The target is the large ribosomal subunit protein bL21 from a Candidatus Kuenenbacteria bacterium.

Target sequence: MSKIAVVRTGGKQYVVKEKDTIKAEKLNLNVGDKLDLEVLMLGEEDGSKVEVGQPVLSTKSKAKVVEQGRAKKIRVVHYKNKTRQHKVYGHRQPFTKLEIESLG

Starting minibinder sequence: GKLSEEEKRRIAAQMLAAIDELIERGESLDIFIEFLKSIGAFRFFRAYRKALPKPSPRADEILARLQ

Predicted complex (target, then binder):
């Protein structure tokens, strides 16, 4: 029976199964490094068993860093709460790609 | 093993309480709907809603989005 979880890292949440990959906010880790992710909810695909955190479960999801990179360039517009100059910047958001090894 | 109606209600109540707390902290309901769909949670919230004497806005929203 496959498990599904809501995990949290970098202030964001992801619905994942084992062997899924997610792009999280950059973590200062090396490719191949492992880490624990907080688990908010964990359930079986058929709903036969469900665990709910308050707000997190005591168990952790295990993940491995598989890539460190930067997203494609996007246009970023900044307004600084003043009616001065409008500026547009190029930005490439850093990310860490994680592979989910276990859910809990 | 199938869950009893009471177990379904209890699970839904736990999920609802946790979701409410997380939403108050700025989390989006969308991620929880995705999870709930993935585990087939409509029947839990239906059982929970049937047991309530009056509307629960969050439970009703969840049911609508899962349906």
């Amino acid at each position: 029976m496959s498990k599904i979880a809501v995990v949290r890292t970098g202030g964001k949440q992801y619905v994942v199964k084992e062997k899924d990959t997610i792009k999280a906010e950059k973590l200062n880790l090396n490719v191949g490094d492992k880490l624990d992710l907080e688990v908010l909810m964990l359930g079986e695909e058929d709903g036969s068993k469900v665990e709910v955190g308050q707000p997190v479960l005591s168990t952790k999801s295990k993940a491995k860093v598989v890539e460190q990179g930067r997203a494609k360039k996007i246009r970023v517009v900044h307004y600084k709460n003043k009616t001065r100059q409008h500026k547009v910047y190029g930005h490439r958001q850093p990310f860490t790609k994680l592979e989910i090894e276990s859910l809990g | 093993g199938k869950l009893s109606e009471e177990e379904k209600r209890r699970i839904a109540a736990q999920m609802l309480a946790a979701i409410d707390e997380l939403i108050e902290r700025g989390e989006s309901l969308d991620i929880f709907i995705e999870f709930l769909k993935s585990i087939g949670a409509f029947r839990f919230f239906r059982a929970y809603r049937k047991a309530l004497p009056k509307p629960s806005p969050r439970a009703d929203e969840i049911l609508a989005r899962l349906q």

All structures and binding effects described here come from computer prediction, not measurement.

The first mutant combines Ile19Tyr and Ile39Val, and is predicted to bind more weakly than the starting design. Ile19, in the binder's first helix, rests against the target's Met41, whereas the larger tyrosine finds no lasting partner. In the second helix, Val39 still meets the target's Ile4 and Gly47, but without the backbone hydrogen bond that Ile39 makes to Gly47. Binder Glu27 also loses its salt bridge to target Arg8 and its hydrogen bond to Gln13. The starting design remains the running best.

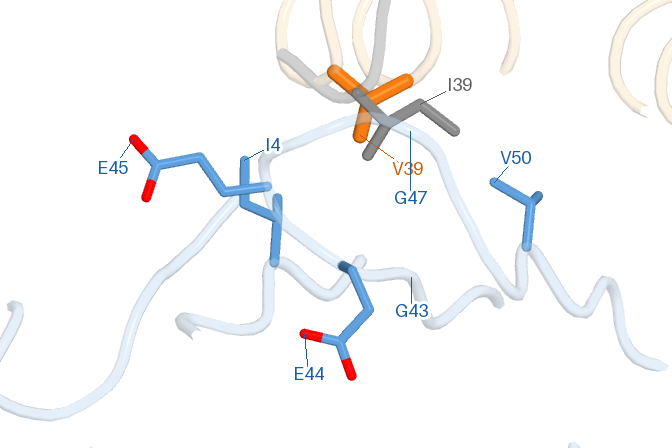
Ile39Val near target Ile4, Gly47 and Val50, with the old side chain in gray, the new one in orange and target residues in blue. Each close-up shows one of several predicted models, with close polar atoms joined by dashes; some don't hold up in repeat predictions, and the text doesn't count them.

Leu16Ala, in the first helix, gives a mutant that is predicted to bind more weakly. Neither side chain keeps in touch with the target, yet binder Glu27 loses its salt bridge to target Arg8, while binder Leu3 gains a contact with Ser48. The effect is presumably indirect, perhaps because the leucine helps hold the binder's own helices in place.

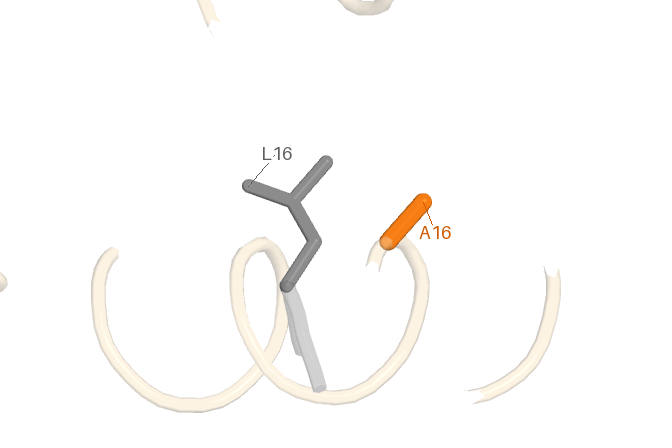
Leu16Ala, with no target residue close enough to be drawn.

With Ile31Leu, Ser38Asn and Ile39Met together in the second helix, predicted binding is weaker. Leu31 trades the target's Tyr14 for Val6, and Asn38 reaches Val15 as well as Ile4. Met39 touches Ile4 and Gly43 but gives up the backbone hydrogen bond to Gly47. Binder Glu27 loses its bonds to target Arg8 and Gln13, and binder Arg43 its hydrogen bond to the Asp46 backbone. The new contacts apparently do not repay these polar losses.

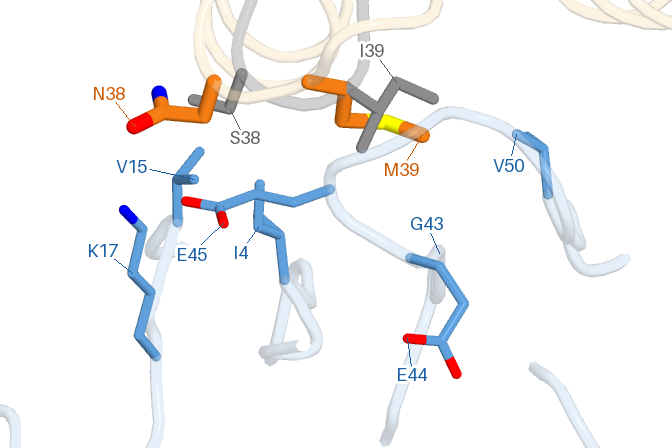
Ile39Met and Ser38Asn near target Ile4, Val15 and Gly43.

The mutant carrying Gln14Trp and Phe35Leu is predicted to bind far more weakly, and cannot be placed reliably on the target. Gln14, in the first helix, only grazes the target's Val52. Phe35, in the second, lies across a largely hydrophobic strand surface formed by target Ile4, Ala5, Val6, Met41 and Leu42. Leucine probably covers too little of that surface, although the bulky tryptophan may contribute to the loss.

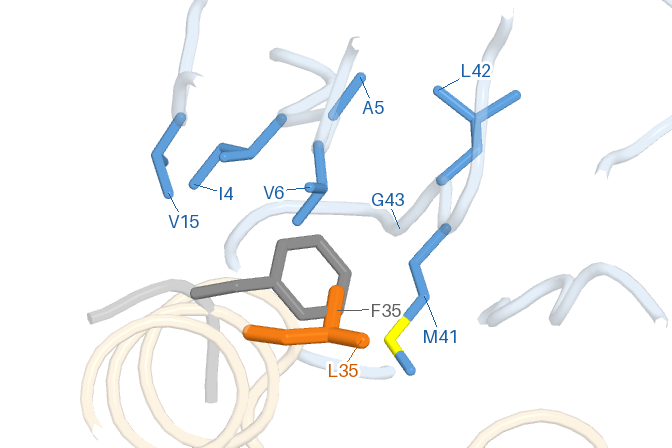
Phe35Leu, laid onto the earlier design's pose, among target Ile4, Ala5, Val6, Met41 and Leu42.

Pairing Ile19Leu with Phe35Leu makes predicted binding much weaker, and the binder's position becomes uncertain. Both original residues touch the target's Met41, so the changes may disturb a shared hydrophobic cluster. Phe35Leu is common to this mutant and the previous one, which casts suspicion on it without isolating it.

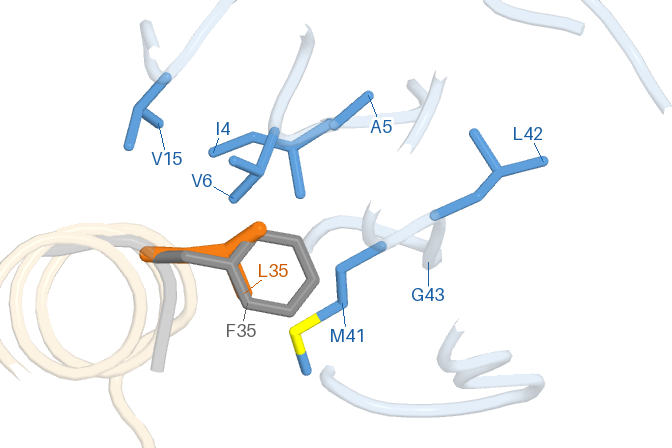
Phe35Leu beside target Val6, Met41 and Leu42.

Glu27Gln and Ile31Leu yield a mutant that is predicted to bind far more weakly, with no dependable binding arrangement. Glu27 sits in the loop between the first two helices, where it pairs with the target's Arg8 and hydrogen-bonds to Gln13. Glutamine has a similar shape but lacks the charge for a salt bridge. Leucine, meanwhile, moves the branch point of a side chain that lies along target Gln13, Tyr14 and Val15. Either change could be responsible.

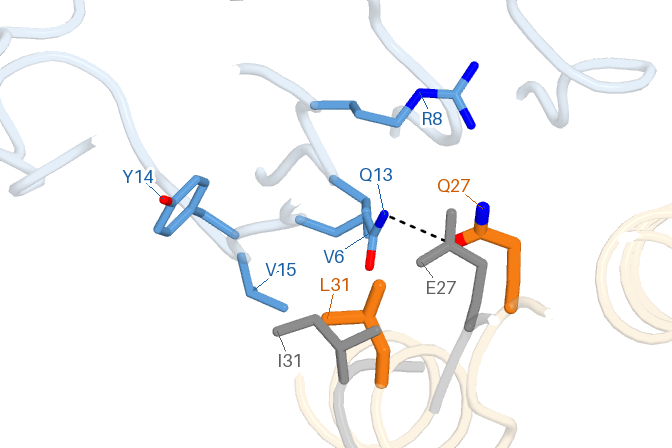
Ile31Leu and Glu27Gln near target Arg8, Gln13, Tyr14 and Val15.

Phe35Val on its own is predicted to bind much more weakly, and the model no longer settles on a placement. This single change shows how heavily the design relies on position 35. A short, branched valine presumably cannot span the target surface from Ile4 and Val6 to Met41 and Leu42 as the flat ring does. Hydrophobic character alone is not enough.

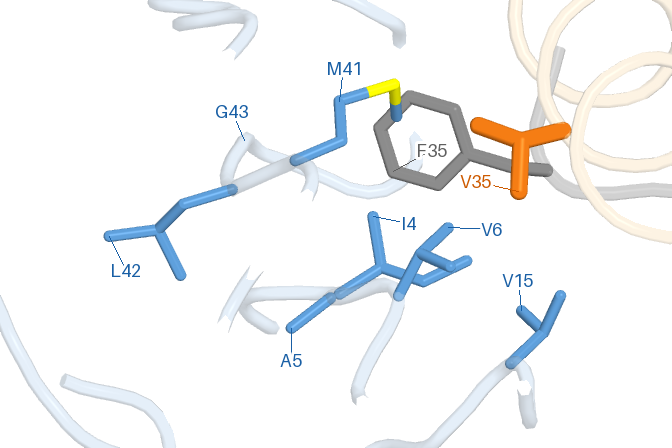
Phe35Val facing target Ile4, Ala5, Val6, Met41 and Leu42.

For Phe32Asn with Arg43Glu, the prediction is far weaker binding and an ill-defined complex. The first change puts a polar amide where a second-helix ring meets the target's Met41. The other removes the third-helix arginine that donates a hydrogen bond to the backbone of target Asp46. Glutamate cannot act as that donor, and it may also be repelled by the target's Glu44, Glu45 and Asp46.

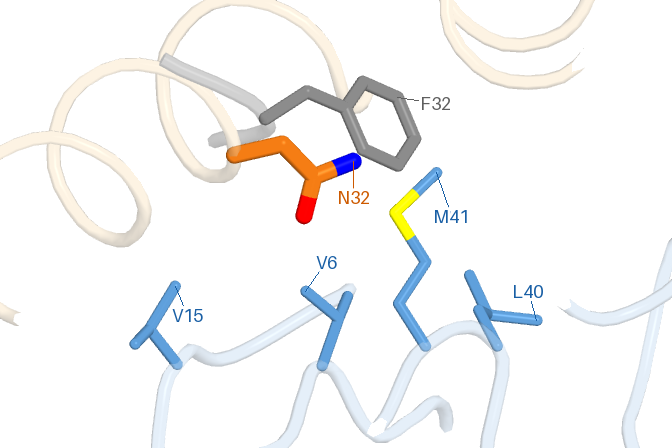
Phe32Asn, laid onto the earlier design's pose, near target Val6, Leu40 and Met41.

A mutant with Phe35Asp and Ile39Ala is predicted to bind far more weakly, and its location on the target is unresolved. Both changes cut back side chains that cover the target's Ile4. Aspartate also brings a charge to the hydrophobic patch, where it would have to shed water with little compensation.

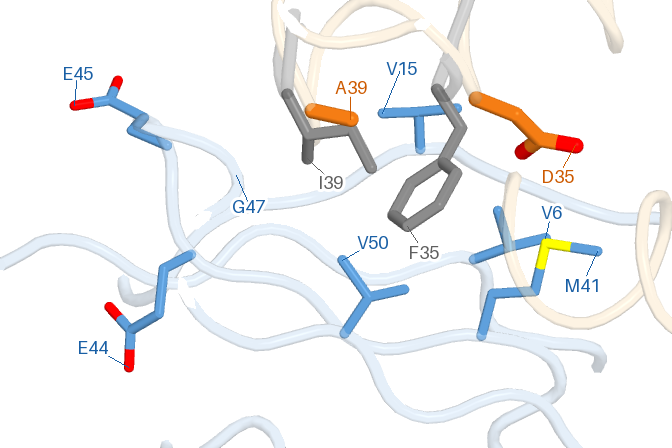
Phe35Asp and Ile39Ala, laid onto the earlier design's pose, near target Val6, Met41, Gly47 and Val50.

Ile23Val, Ile31Val and Leu36Ala together produce a mutant that is predicted to bind more tightly. Positions 23 and 36, in the first and second helices, make no sustained contact with the target before or after. Val31 keeps the target's Gln13 and exchanges Tyr14 and Val15 for Val6, while binder Met15 slips off Val50. Smaller side chains may let the helices settle more comfortably, but the contacts do not single out a cause. This mutant becomes the running best, and all three changes are carried forward.

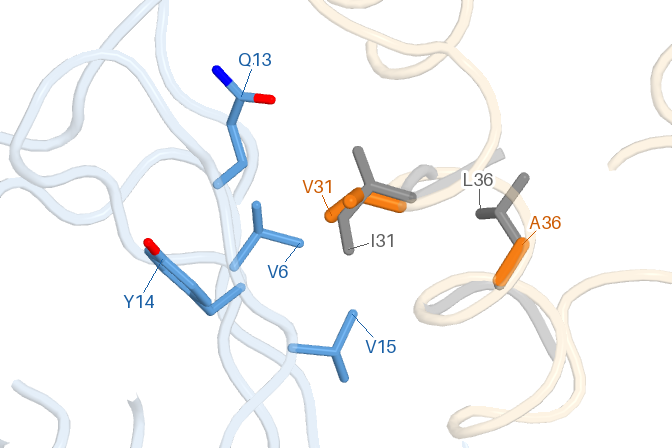
Ile31Val and Leu36Ala, with target Val6, Gln13, Tyr14 and Val15.

The combination of Leu22Asp, Arg25His and Phe44Tyr is predicted to bind much more weakly than the new running best, and in a different orientation. Leu22, in the first helix, had rested on the target's Pro55, and Phe44, in the third, on Gly47 and Val50. Now Asp22 merely brushes target Lys23, His25 skims Asp20 and Thr21, and Tyr44 has no regular partner. Removing Arg25 ends its like-charge approach to target Arg8, but any relief is probably outweighed by making two hydrophobic contact residues more polar.

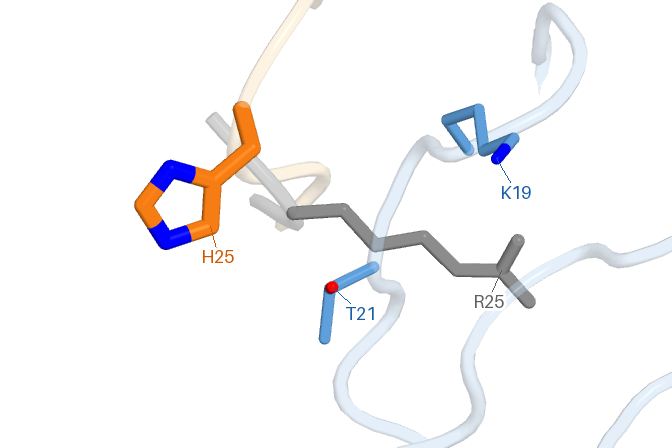
Arg25His, with the old binder laid onto the new pose, near target Lys19 and Thr21.

Phe35Tyr adds just a hydroxyl group, and the mutant is predicted to bind far more weakly. The ring still covers the target's Ile4, Ala5, Val6 and Met41, but touches Val15 in place of Leu42. Its neighbors suffer too: binder Val31 leaves target Val6, Ser38 leaves Ile4, and Ile39 leaves Gly43. The site seems to have little room for an extra polar atom, so accommodating one may shift the second helix.

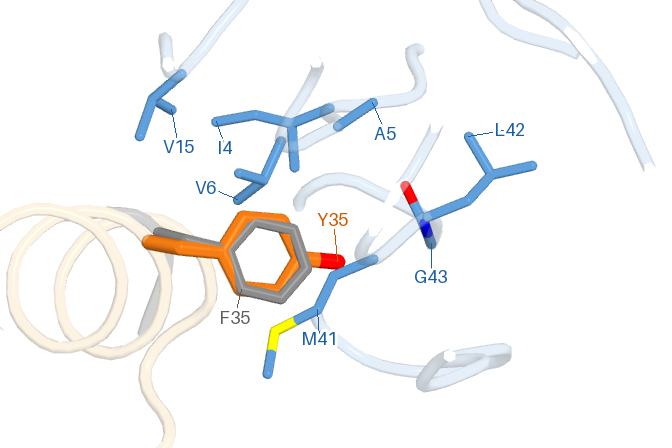
Phe35Tyr among target Ile4, Ala5, Val6, Val15, Met41 and Leu42.

With Gln14Met, Arg43Asn and Phe44Met, the mutant is predicted to bind much more weakly and has no trustworthy placement. In the running best, Gln14 lies against the target's Val52, Arg43 hydrogen-bonds to the Asp46 backbone, and Phe44 covers Gly47 and Val50. Asparagine may be too short to make the arginine's bond, and a flexible methionine may replace the ring poorly. The individual effects cannot be separated.

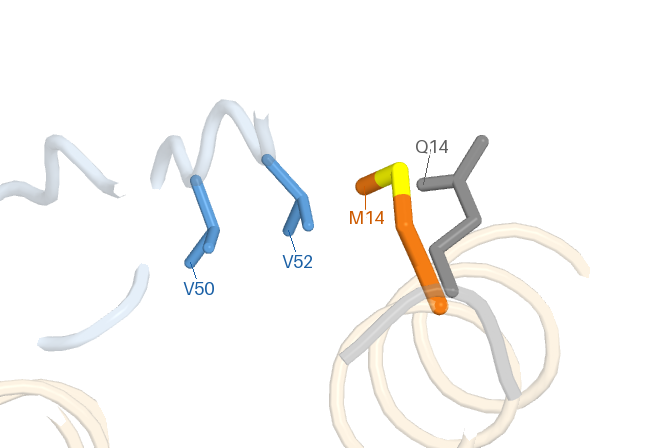
Gln14Met, laid onto the earlier design's pose, beside target Val50 and Val52.

Making Phe32Leu and Phe42Leu together leads to tighter predicted binding. Leu32 stays on the target's Met41 but lets go of Leu40, while position 42, in the third helix, remains away from the interface. Although binder Val31 loses Val6, the first helix gains contacts: Met15 with target Val50, Ala18 with Val52, and Leu22 with Leu40. Less bulky but still hydrophobic side chains may allow that helix to sit closer. Both changes pass into the running best.

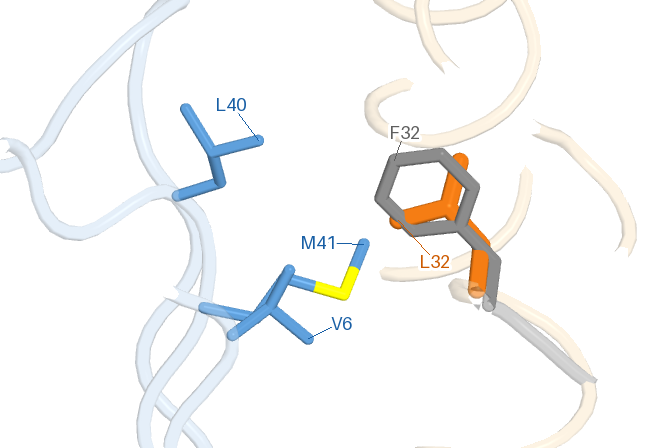
Phe32Leu beside target Val6, Leu40 and Met41.

Phe35Glu with Gly40Arg is predicted to bind far more weakly, leaving the binder without a well-defined position. Gly40, in the loop after the second helix, only brushes the target's Glu45. An arginine there might seem a good match for the acid, but it could strain a turn suited to glycine. Any benefit is probably masked by the charged glutamate that replaces the ring over target Ile4, Val6 and Met41.

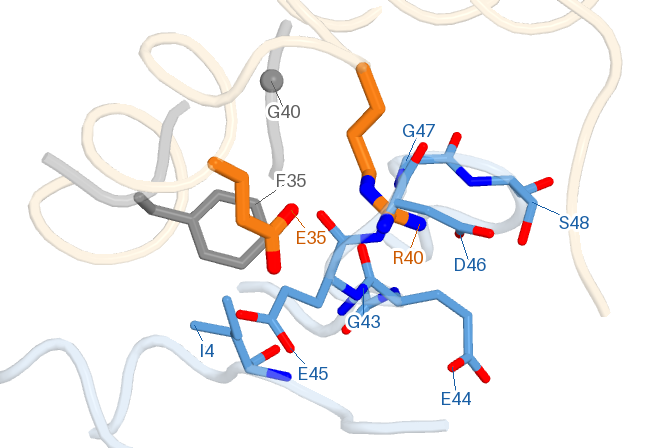
Phe35Glu and Gly40Arg, laid onto the earlier design's pose, near target Ile4, Glu44, Glu45 and Asp46.

The mutant bearing Glu27Ser and Glu34Ala is predicted to bind more weakly. Ser27 preserves the hydrogen bond to the target's Gln13, but it cannot form the salt bridge to Arg8 and no longer reaches Leu40. In the second helix, Ala34 hardly meets the target's Val15, against which Glu34 had rested. Binder Met15, Ala18 and Ile19 also lose their hold on target Val50, Val52 and Met41, respectively. The glutamates may therefore contribute through length as well as charge.

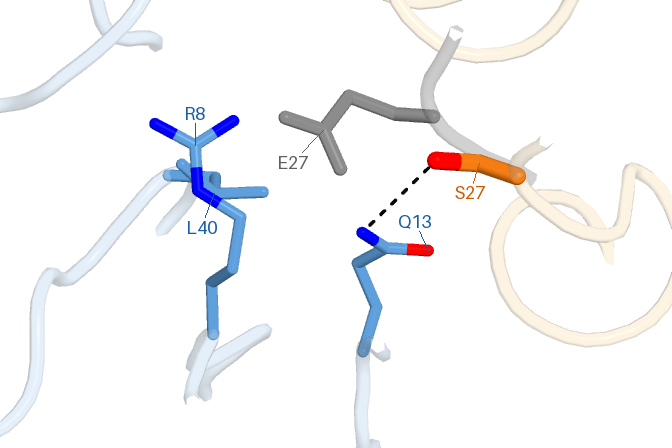
Glu27Ser near target Arg8, Gln13 and Leu40.

Glu21Lys reverses a charge in the first helix, and this mutant is predicted to bind more tightly. Glu21 only skims the target's Pro55, and Lys21 has no persistent partner. Binder Leu32 even loses its contact with target Met41, and Ile39 its contact with Val50, so direct contacts do not explain the gain. Longer-range attraction to acidic target residues such as Glu38 is one possibility. Lys21 joins the running best.

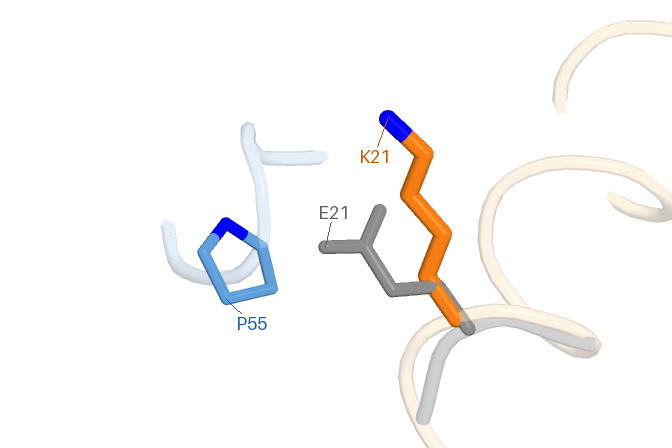
Glu21Lys near target Pro55.

Lys21Glu combined with Lys54Glu is predicted to bind more weakly. The restored Glu21 lightly touches the target's Gln54 and Pro55, while binder position 54, in a loop, stays clear of the target with either side chain. Binder Leu32 regains target Met41, Ile39 gains Gly43 and Val50, and Arg25 moves away from the like-charged Arg8. The weaker prediction despite these apparent benefits fits a preference for lysine over glutamate at 21, although the second charge reversal may also count.

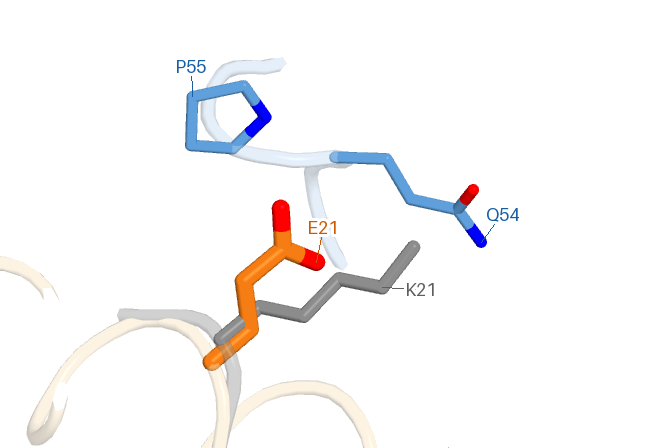
Lys21Glu near target Gln54 and Pro55.

The best design overall carries Glu21Lys, Ile23Val, Ile31Val, Phe32Leu, Leu36Ala and Phe42Leu. It is predicted to bind far more tightly than the starting design, and its interface is modelled with confidence.

Final sequence: GKLSEEEKRRIAAQMLAAIDKLVERGESLDVLIEFAKSIGALRFFRAYRKALPKPSPRADEILARLQ

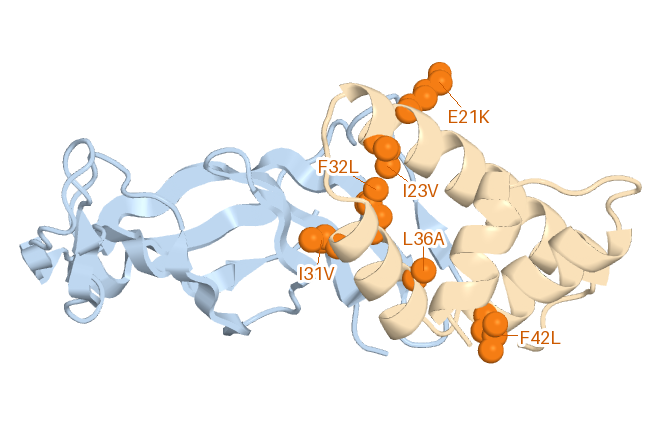
The whole final complex, with the target in pale blue, the binder in pale orange and the side chains that differ from the start as orange spheres.

The predictions favor, above all, phenylalanine at binder position 35, lying across the target's Ile4, Ala5, Val6, Met41 and Leu42. Valine and tyrosine each cause a large predicted loss alone, and every mutant with leucine or an acid there also fares badly. Around this ring, the best design uses moderately sized hydrophobic residues: Val31 against target Gln13 and Tyr14, Leu32 against Val6, and Ile39 against Ile4, with its backbone bonded to Gly47. The first helix extends the hydrophobic surface, placing Ile11 and Met15 on target Val50, Ala18 on Val52, Ile19 on Met41, and Leu22 on Leu40, Met41 and Pro55.

At the edges, the predictions favor keeping Glu27 for the target's Arg8 and Gln13, Arg43 for the Asp46 backbone, and Phe44 for Gly47, though these were only changed alongside other residues. Lysine is preferred to glutamate at 21, and Leu16 is worth retaining despite lying off the interface. Modest trimming of hydrophobic side chains at 23, 31, 32, 36 and 42 is favored in the combinations tried. The changes to avoid are those that replace Phe35, put polar groups on the hydrophobic contacts, or cost Glu27 its salt bridge.